User: The target is a LuxR family transcriptional regulator from Dermacoccus, possibly just one domain of it, and the binder is a nanobody.

Target sequence: MVDQARVGGPQGPAAESVLDTLTPREHEVFSHIAEGLTNRGIAKRLVVTEGAVEKHVQRIFTKLDLHTVGDEHRRVAAVLTFLRSS

Starting nanobody: EVQLVESGGGLVQPGGSLRLSCAASGRIDSIKVAGWYRQAPGKGRELVAGIAGNGGITGYADSVKGRFTISRDNAKNTLYLQMNSLRPEDTAVYYCAFPTVTRRPTSPPYYVYWGQGTLVTVSS

Predicted complex (target, then binder):
């Protein structure tokens, strides 16, 4: 009973420390990346330009040290980072 | 209010395959991303595979790349992990998890619903 619904929380202090560098807006964009939205989808959700989203995405990737070749690799890493910080 | 039930574990020989399922029920209002985690005896829980909410992005721990495949069926609220070419070091209790945020995540922690787990033993 006790262990079936909500048991435990995030246990990754190093991942949480890195996420503390994100601004509230960057956290919001990060969660949409984890949702699988493209920059265009995020722009529509937040009612901003794609250029503004791209700048936030670049800042997030820099802060999380997600330097990879190609956009697909960085988005995969972002999804994994989101899950590890959970 | 969310219940998670993992199934599909068991005893298998090295090189064998298993498919894990995780059925989610209850109010799943903001489940956007999901993952499979595992915990071997005496070790911490580690992420094995993750999948974006729309299913379009998947990612894997280096130790399982090319052998494991995560997928989801959002109509059934079910998450899957196909495990091929199993090795003794894959022995662990496997958990699914759905990180949940109440509205907009502005900082950690992201609270997570966990199931009871399903044991996978890879042994000759």
């Amino acid at each position: 009973m006790v262990d079936q619904a909500r048991v435990g929380g995030p246990q990754g202090p190093a991942a949480e420390s890195v996420l503390d560098t994100l601004t509230p807006r960057e956290h919001e964009v990060f969660s949409h990346i984890a949702e699988g939205l493209t920059n265009r989808g995020i722009a529509k959700r937040l009612v901003v330009t794609e250029g503004a989203v791209e700048k936030h995405v670049q800042r997030i990737f820099t802060k999380l040290d997600l330097h990879t070749v190609g956009d697909e690799h960085r988005r995969v890493a972002a999804v994994l980072t989101f899950l590890r910080s959970s | 209010e969310v219940q998670l039930v993992e199934s599909g574990g068991g005893l298998v020989q090295p090189g064998g395959s298993l498919r894990l399922s995780c059925a989610a029920s209850g109010r799943i209002d903001s489940i956007k991303v999901a993952g499979w985690y595992r915990q071997a005896p005496g070790k911490g829980r580690e992420l094995v595979a993750g999948i974006a909410g729309n299913g379009g992005i998947t990612g894997y721990a280096d130790s399982v790349k090319g052998r494991f495949t995560i997928s989801r069926d959002n109509a059934k609220n079910t998450l899957y992990l196909q495990m091929n070419s199993l090795r003794p070091e894959d022995t662990a209790v496997y958990y699914c998890a759905f990180p949940t945020v109440t509205r907009r995540p502005t900082s950690p922690p992201y609270y997570v619903y966990w199931g009871q787990g399903t044991l996978v033993t890879v042994s000759s």

Where does the nanobody sit?

Reply: It lies against a largely helical surface, including target H27, E35 and the stretch from R75 to S86. Numbering runs sequentially along each chain, without an antibody scheme. Every structure and outcome here is a computational prediction, not an assay result.

User: In the binder's CDR2, N54 hydrogen-bonds to the backbone of target E35 and G36, while G59 grazes target V76 and L80. If N54G and G59Y are made, does binding suffer?

Reply: Yes, predicted binding suffers, and no reliable pose emerges. Glycine may loosen the hydrogen-bonded turn, or tyrosine may crowd the target helix; the pair doesn't separate these possibilities.

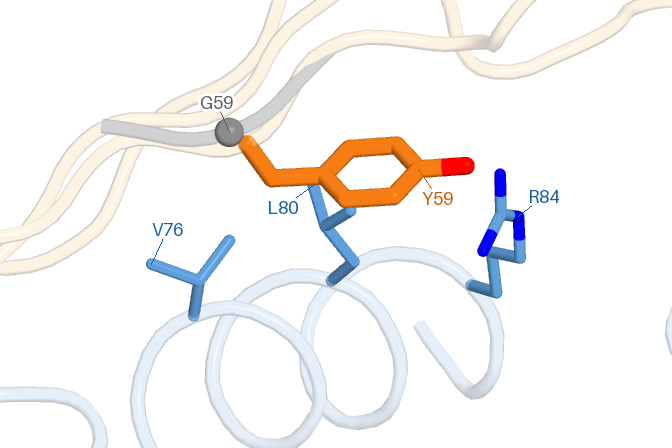
G59Y overlaid on the earlier pose near target V76, L80 and R84, with the old side chain gray, the new one orange and target residues blue. The close-ups each come from a single predicted structure, whose polar contacts are dashed; some don't hold up in repeat predictions, and the text doesn't count them.

User: Binder G35, in CDR1, brushes target L83, and P109, in CDR3, has no steady contact. Would you keep or drop a mutant with G35S and P109G?

Reply: Drop it; modelled binding suffers, with no dependable placement. Even serine may be too large beside L83, or glycine may make CDR3 too floppy.

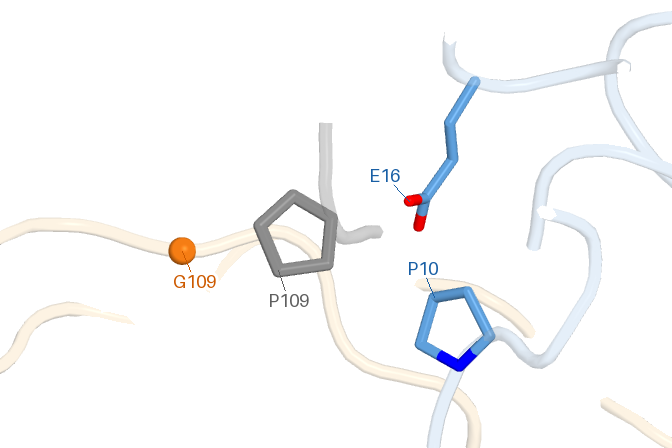
P109G overlaid on the earlier pose near target P10 and E16.

User: Binder G50, in CDR2, lightly touches target V79, L80 and L83, and G59 skims V76 and L80. How does G50V with G59Y change binding?

Reply: It erodes predicted binding, and the pose becomes uncertain. Both glycines face the same hydrophobic helix, so their lack of side chains may be what lets it approach.

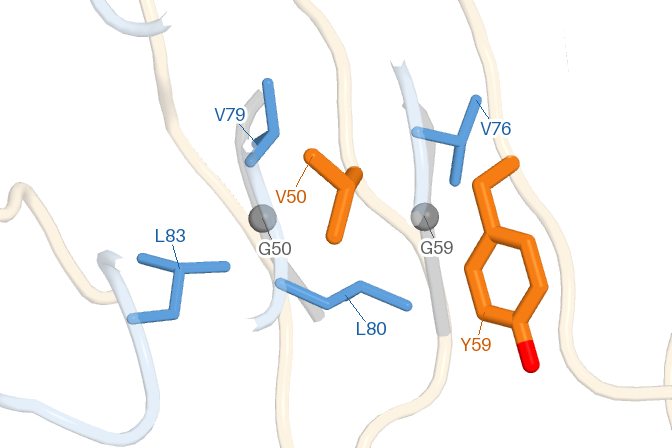
G50V and G59Y beside target V76, V79, L80 and L83.

User: Binder G53, in CDR2, makes a backbone-to-backbone hydrogen bond with target E35. Y113, in CDR3, has no regular partner. Which direction does binding move with G53R and Y113W?

Reply: Downward, in the prediction, without a trustworthy pose. Arginine near glutamate sounds attractive, but replacing glycine could distort the backbone pairing. The tryptophan may also contribute.

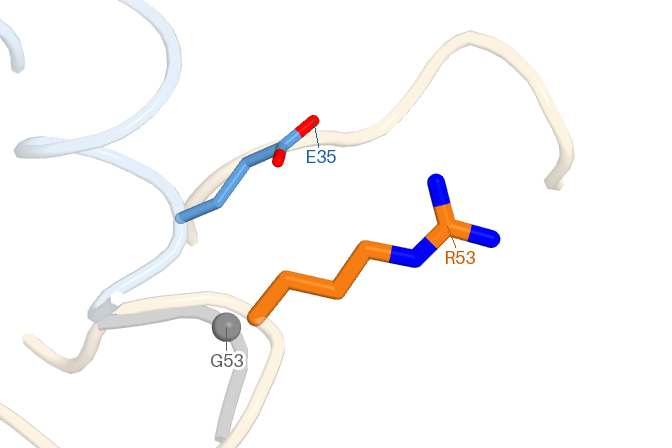
G53R beside target E35.

User: Binder P99, in CDR3, rests on target F82, L83 and S86, and G50 grazes V79, L80 and L83. Is G50L with P99R predicted to improve on the starting design?

Reply: No, it is a step backward, with no convincing placement. Leucine may crowd the helix, as valine may have, and arginine brings bulk and charge to a mostly nonpolar patch.

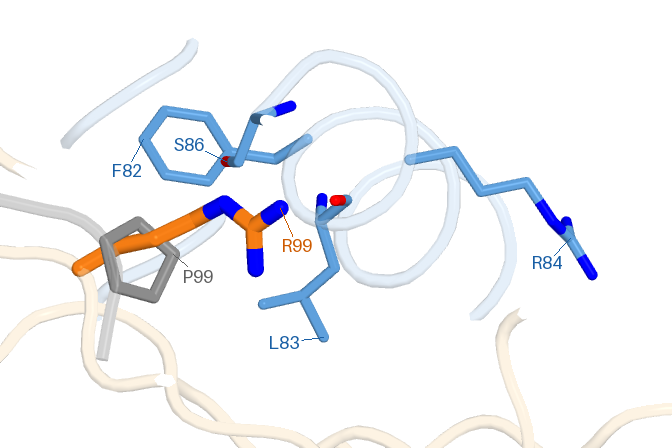
P99R overlaid on the earlier pose near target F82, L83, R84 and S86.

User: Binder G59 brushes target V76 and L80, and S107, in CDR3, just reaches H27. Characterise the effect of G59K with S107D.

Reply: Unfavourable: computed binding suffers and the pose is unresolved. Lysine and tyrosine at 59 both appear in weaker mutants, suggesting limited room, though neither appears alone. The starting design is still the current lead.

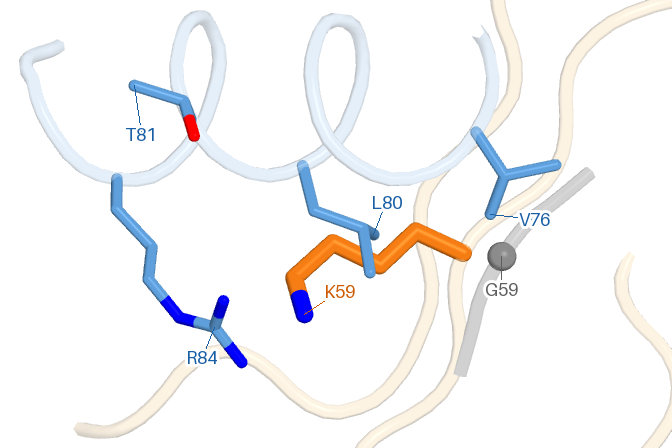
G59K overlaid on the earlier pose near target V76, L80, T81 and R84.

User: In CDR3, binder P108 lies against target E16, L19 and H27, and V112 against S86. If P108N and V112S are made, does binding suffer?

Reply: No, predicted binding actually improves, and this becomes the current lead. The pose shifts, N108 has no steady contact, and S112 only grazes target Q11 and S86. These sparser contacts don't explain the gain; perhaps removing proline lets the loop settle differently.

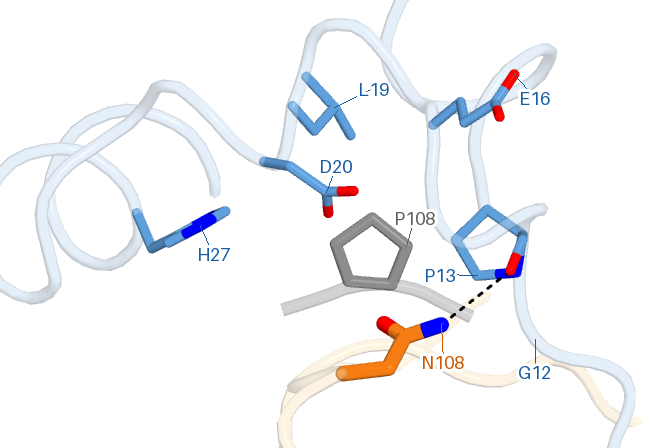
P108N near target G12, P13, E16, L19, D20 and H27.

User: Binder G35 still skims target L83, and S112 brushes Q11 and S86. Would you keep or drop G35Q with S112T?

Reply: Drop it; predicted binding falls sharply, leaving no credible pose. Threonine is a modest change, about the size of the earlier valine, so glutamine crowding L83 is the likelier cause.

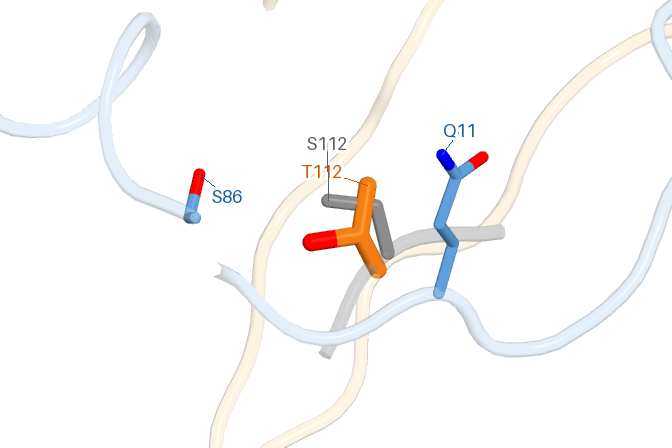
S112T overlaid on the earlier pose near target Q11 and S86.

User: Binder V33, in CDR1, now contacts target A34, F82 and L83. A52, in CDR2, lightly touches A34, E35, G36 and V79. How does V33A with A52S change binding?

Reply: It boosts modelled binding, and both mutations join the current lead. A33 still sits on F82 and L83, and S52 keeps the same light contacts. Binder K32 regains a salt bridge it had at the start with target E35 and packs on S31 and F82, while binder I31 leaves F82. The smaller residue at 33 may let CDR1 seat better, though serine could share the credit.

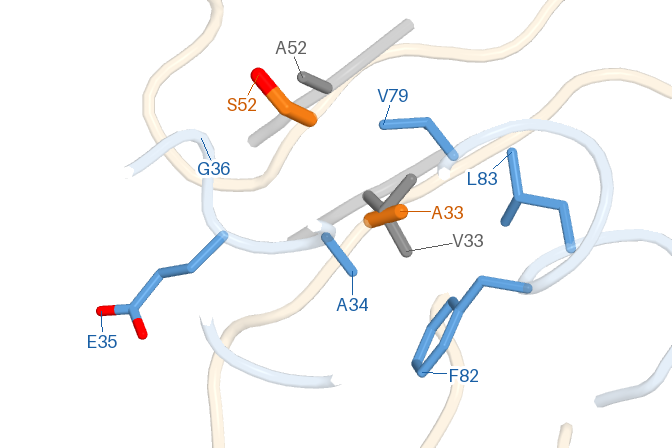
V33A and A52S among target A34, E35, G36, V79, F82 and L83.

User: From there, with binder A33 on target F82 and L83, and S52 grazing A34 to G36 and V79, which direction does binding move with A33Q and S52R?

Reply: Steeply downward in the prediction, and no reliable pose remains. Long polar side chains probably don't fit spaces that accommodate alanine, valine or serine.

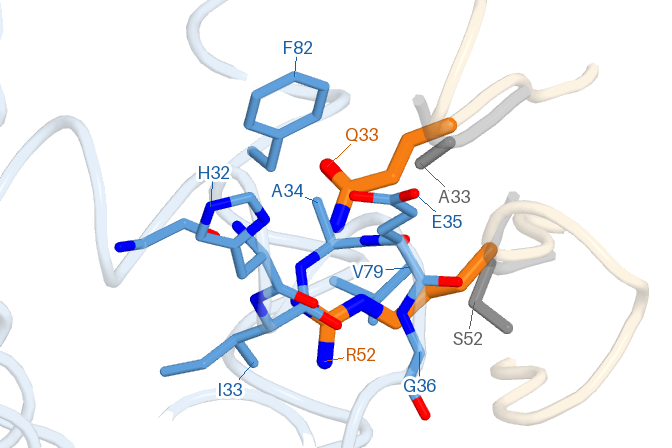
A33Q and S52R overlaid on the earlier pose near target F30, H32 to G36, V79 and F82.

User: Neither T100 nor V101, in the binder's CDR3, touches the target consistently. Is T100G with V101I predicted to improve on the current lead?

Reply: Yes, an improvement, and both carry forward. The pose shifts: I101 lies against target H27, S31 and F82, and G100 brushes F82. Binder A33 gains target A34 and binder Y110 gains S85, although K32 loses its contacts, including the salt bridge. Glycine's flexibility may help the larger hydrophobic side chain reach the surface.

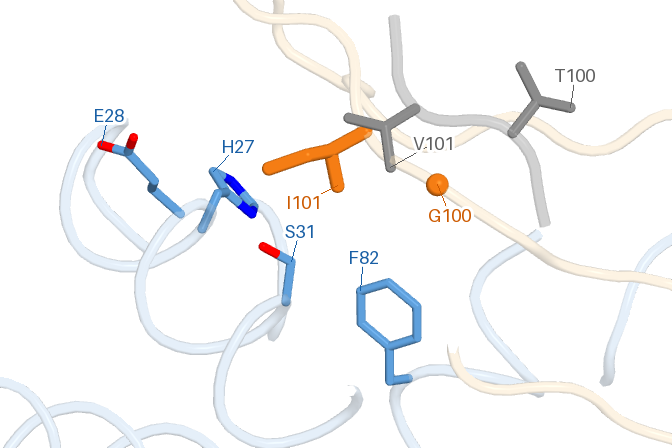
T100G and V101I near target H27, E28, S31 and F82.

User: Binder I101 now covers target H27, S31 and F82, and G35 remains just within reach of L83. Characterise the effect of G35Y with I101E.

Reply: Strongly unfavourable: computed binding drops and the placement is uncertain. Tyrosine fits the pattern of suspected crowding at 35, while glutamate would put a negative charge beside target F82 and near E28. Either could be responsible.

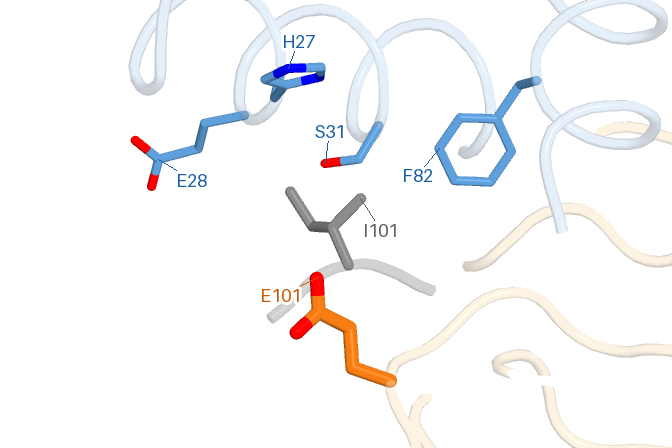
I101E overlaid on the earlier pose near target H27, E28, S31 and F82.

User: Binder K32 currently has no steady partner, and P109 now rests on target H27. If K32N and P109K are made, does binding suffer?

Reply: No, predicted binding holds about steady, and the current lead stays. Neither new residue makes a lasting contact. As the pose shifts, binder N108 meets H27 and hydrogen-bonds to the backbone of target P24, while Y110 loses S85. Gains and losses may cancel.

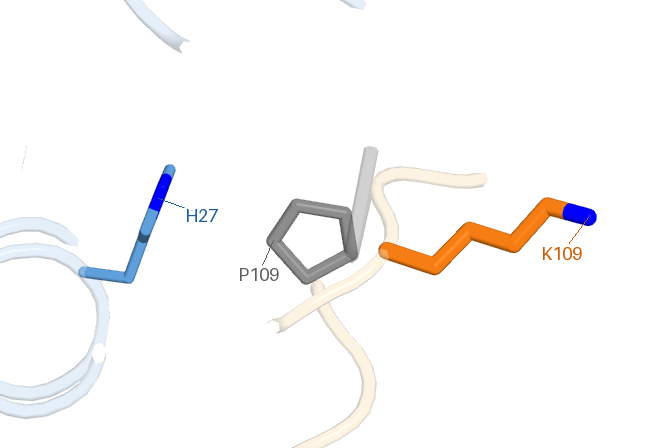
P109K near target H27.

User: Binder P99 sits on target L83 and S86, and P109 on H27. Would you keep or drop P99G with P109T?

Reply: Keep it; modelled binding improves, making this the current lead. In a shifted pose, G99 grazes F82 and S86, and T109 packs on target V7. Binder K32 recovers S31 and the E35 salt bridge, adding a backbone hydrogen bond to E35. Binder A33 loses A34, and I101 loses H27 and S31. Removing the prolines may let CDR3 rearrange, but neither mutation is isolated.

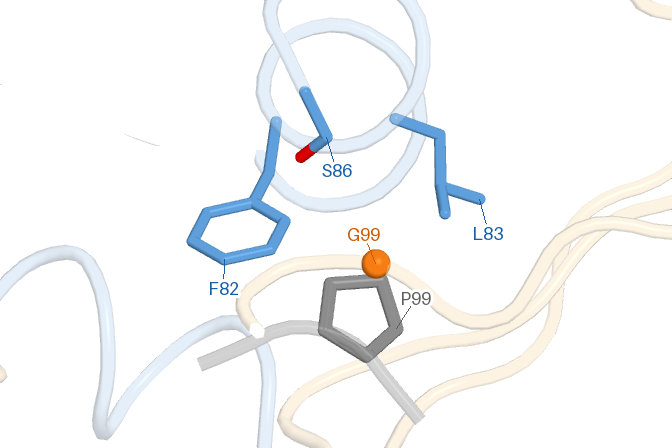
P99G near target F82, L83 and S86.

User: Binder N108 now lies on target H27, and T109 on V7. How does N108P with T109K change binding?

Reply: It leaves predicted binding about as is, so neither mutation is adopted. P108 also contacts H27, while K109 finds no steady partner. The V7 contact seems dispensable, and proline at 108 is tolerated in this setting.

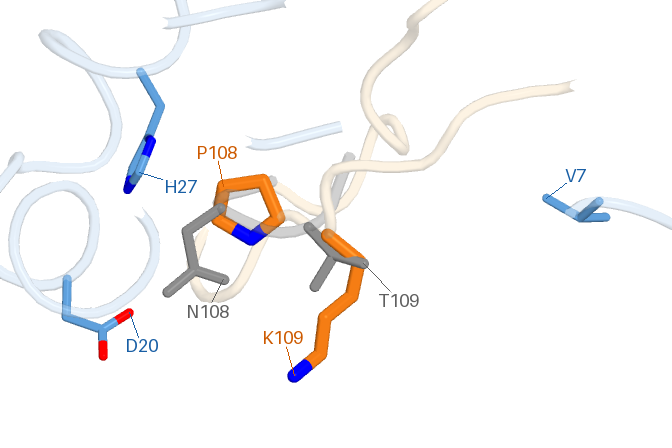
N108P and T109K near target V7, D20 and H27.

User: Binder I57, in CDR2, packs against target R75, V76 and V79. Y110, in CDR3, contacts L19, H27, F30 and F82, and hydrogen-bonds to H27 and, backbone to backbone, G8. Which direction does binding move with I57H and Y110E?

Reply: Far downward in the prediction, with no dependable pose. Histidine is a more polar partner for the valines, and glutamate replaces an aromatic ring with a charge amid hydrophobic residues. Either change could undo an anchor.

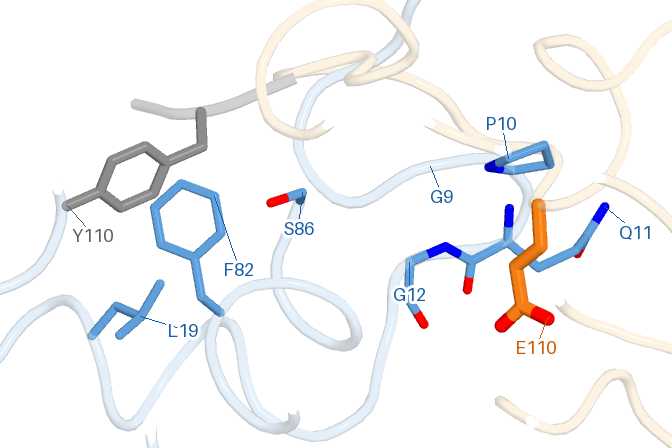
Y110E overlaid on the earlier pose near target G9 to G12, L19, F82 and S86.

User: Which design comes out best overall?

Reply: The one carrying V33A, A52S, P99G, T100G, V101I, P108N, P109T and V112S. Its predicted binding is far better than the starting design's, though confidence in the modelled interface is only moderate.

Final nanobody: EVQLVESGGGLVQPGGSLRLSCAASGRIDSIKAAGWYRQAPGKGRELVAGISGNGGITGYADSVKGRFTISRDNAKNTLYLQMNSLRPEDTAVYYCAFGGITRRPTSNTYYSYWGQGTLVTVSS

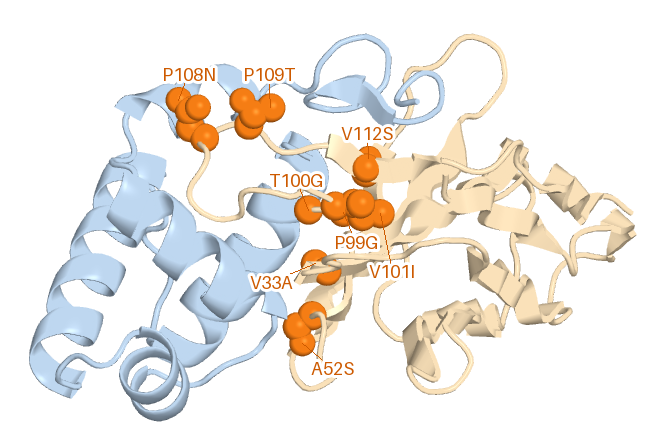
The final complex, with the target pale blue, the binder pale orange and side chains that differ from the start shown as orange spheres.

User: What does this target want from a binder?

Reply: The predictions favor hydrophobic cover for its helices: binder I57 on target R75, V76 and V79, framework L47 on L80, L83 and R84, A33 on F82 and L83, and aromatic Y110 against L19, H27, F30 and F82. Framework Y37 adds a hydrogen bond to the L83 backbone.

Around target A34 to G36, they favor backbone hydrogen bonds from binder K32, G53 and N54. The lysine also forms a salt bridge with E35, although one improved mutant lacks it. In CDR3, they favor glycine at 99 and 100 and a hydrophobic residue at 101, with 108 and 109 more forgiving. Binder T109, Y111 and Y113 meet the target's N-terminal stretch at Q4, A5 and V7.

They favor keeping glycine at binder 35, 50, 53 and 59 and small residues at 33 and 52. Avoid bulk at those positions, and charge at 99, 101 or 110. Because every mutant pairs mutations, these single-position preferences remain inferences.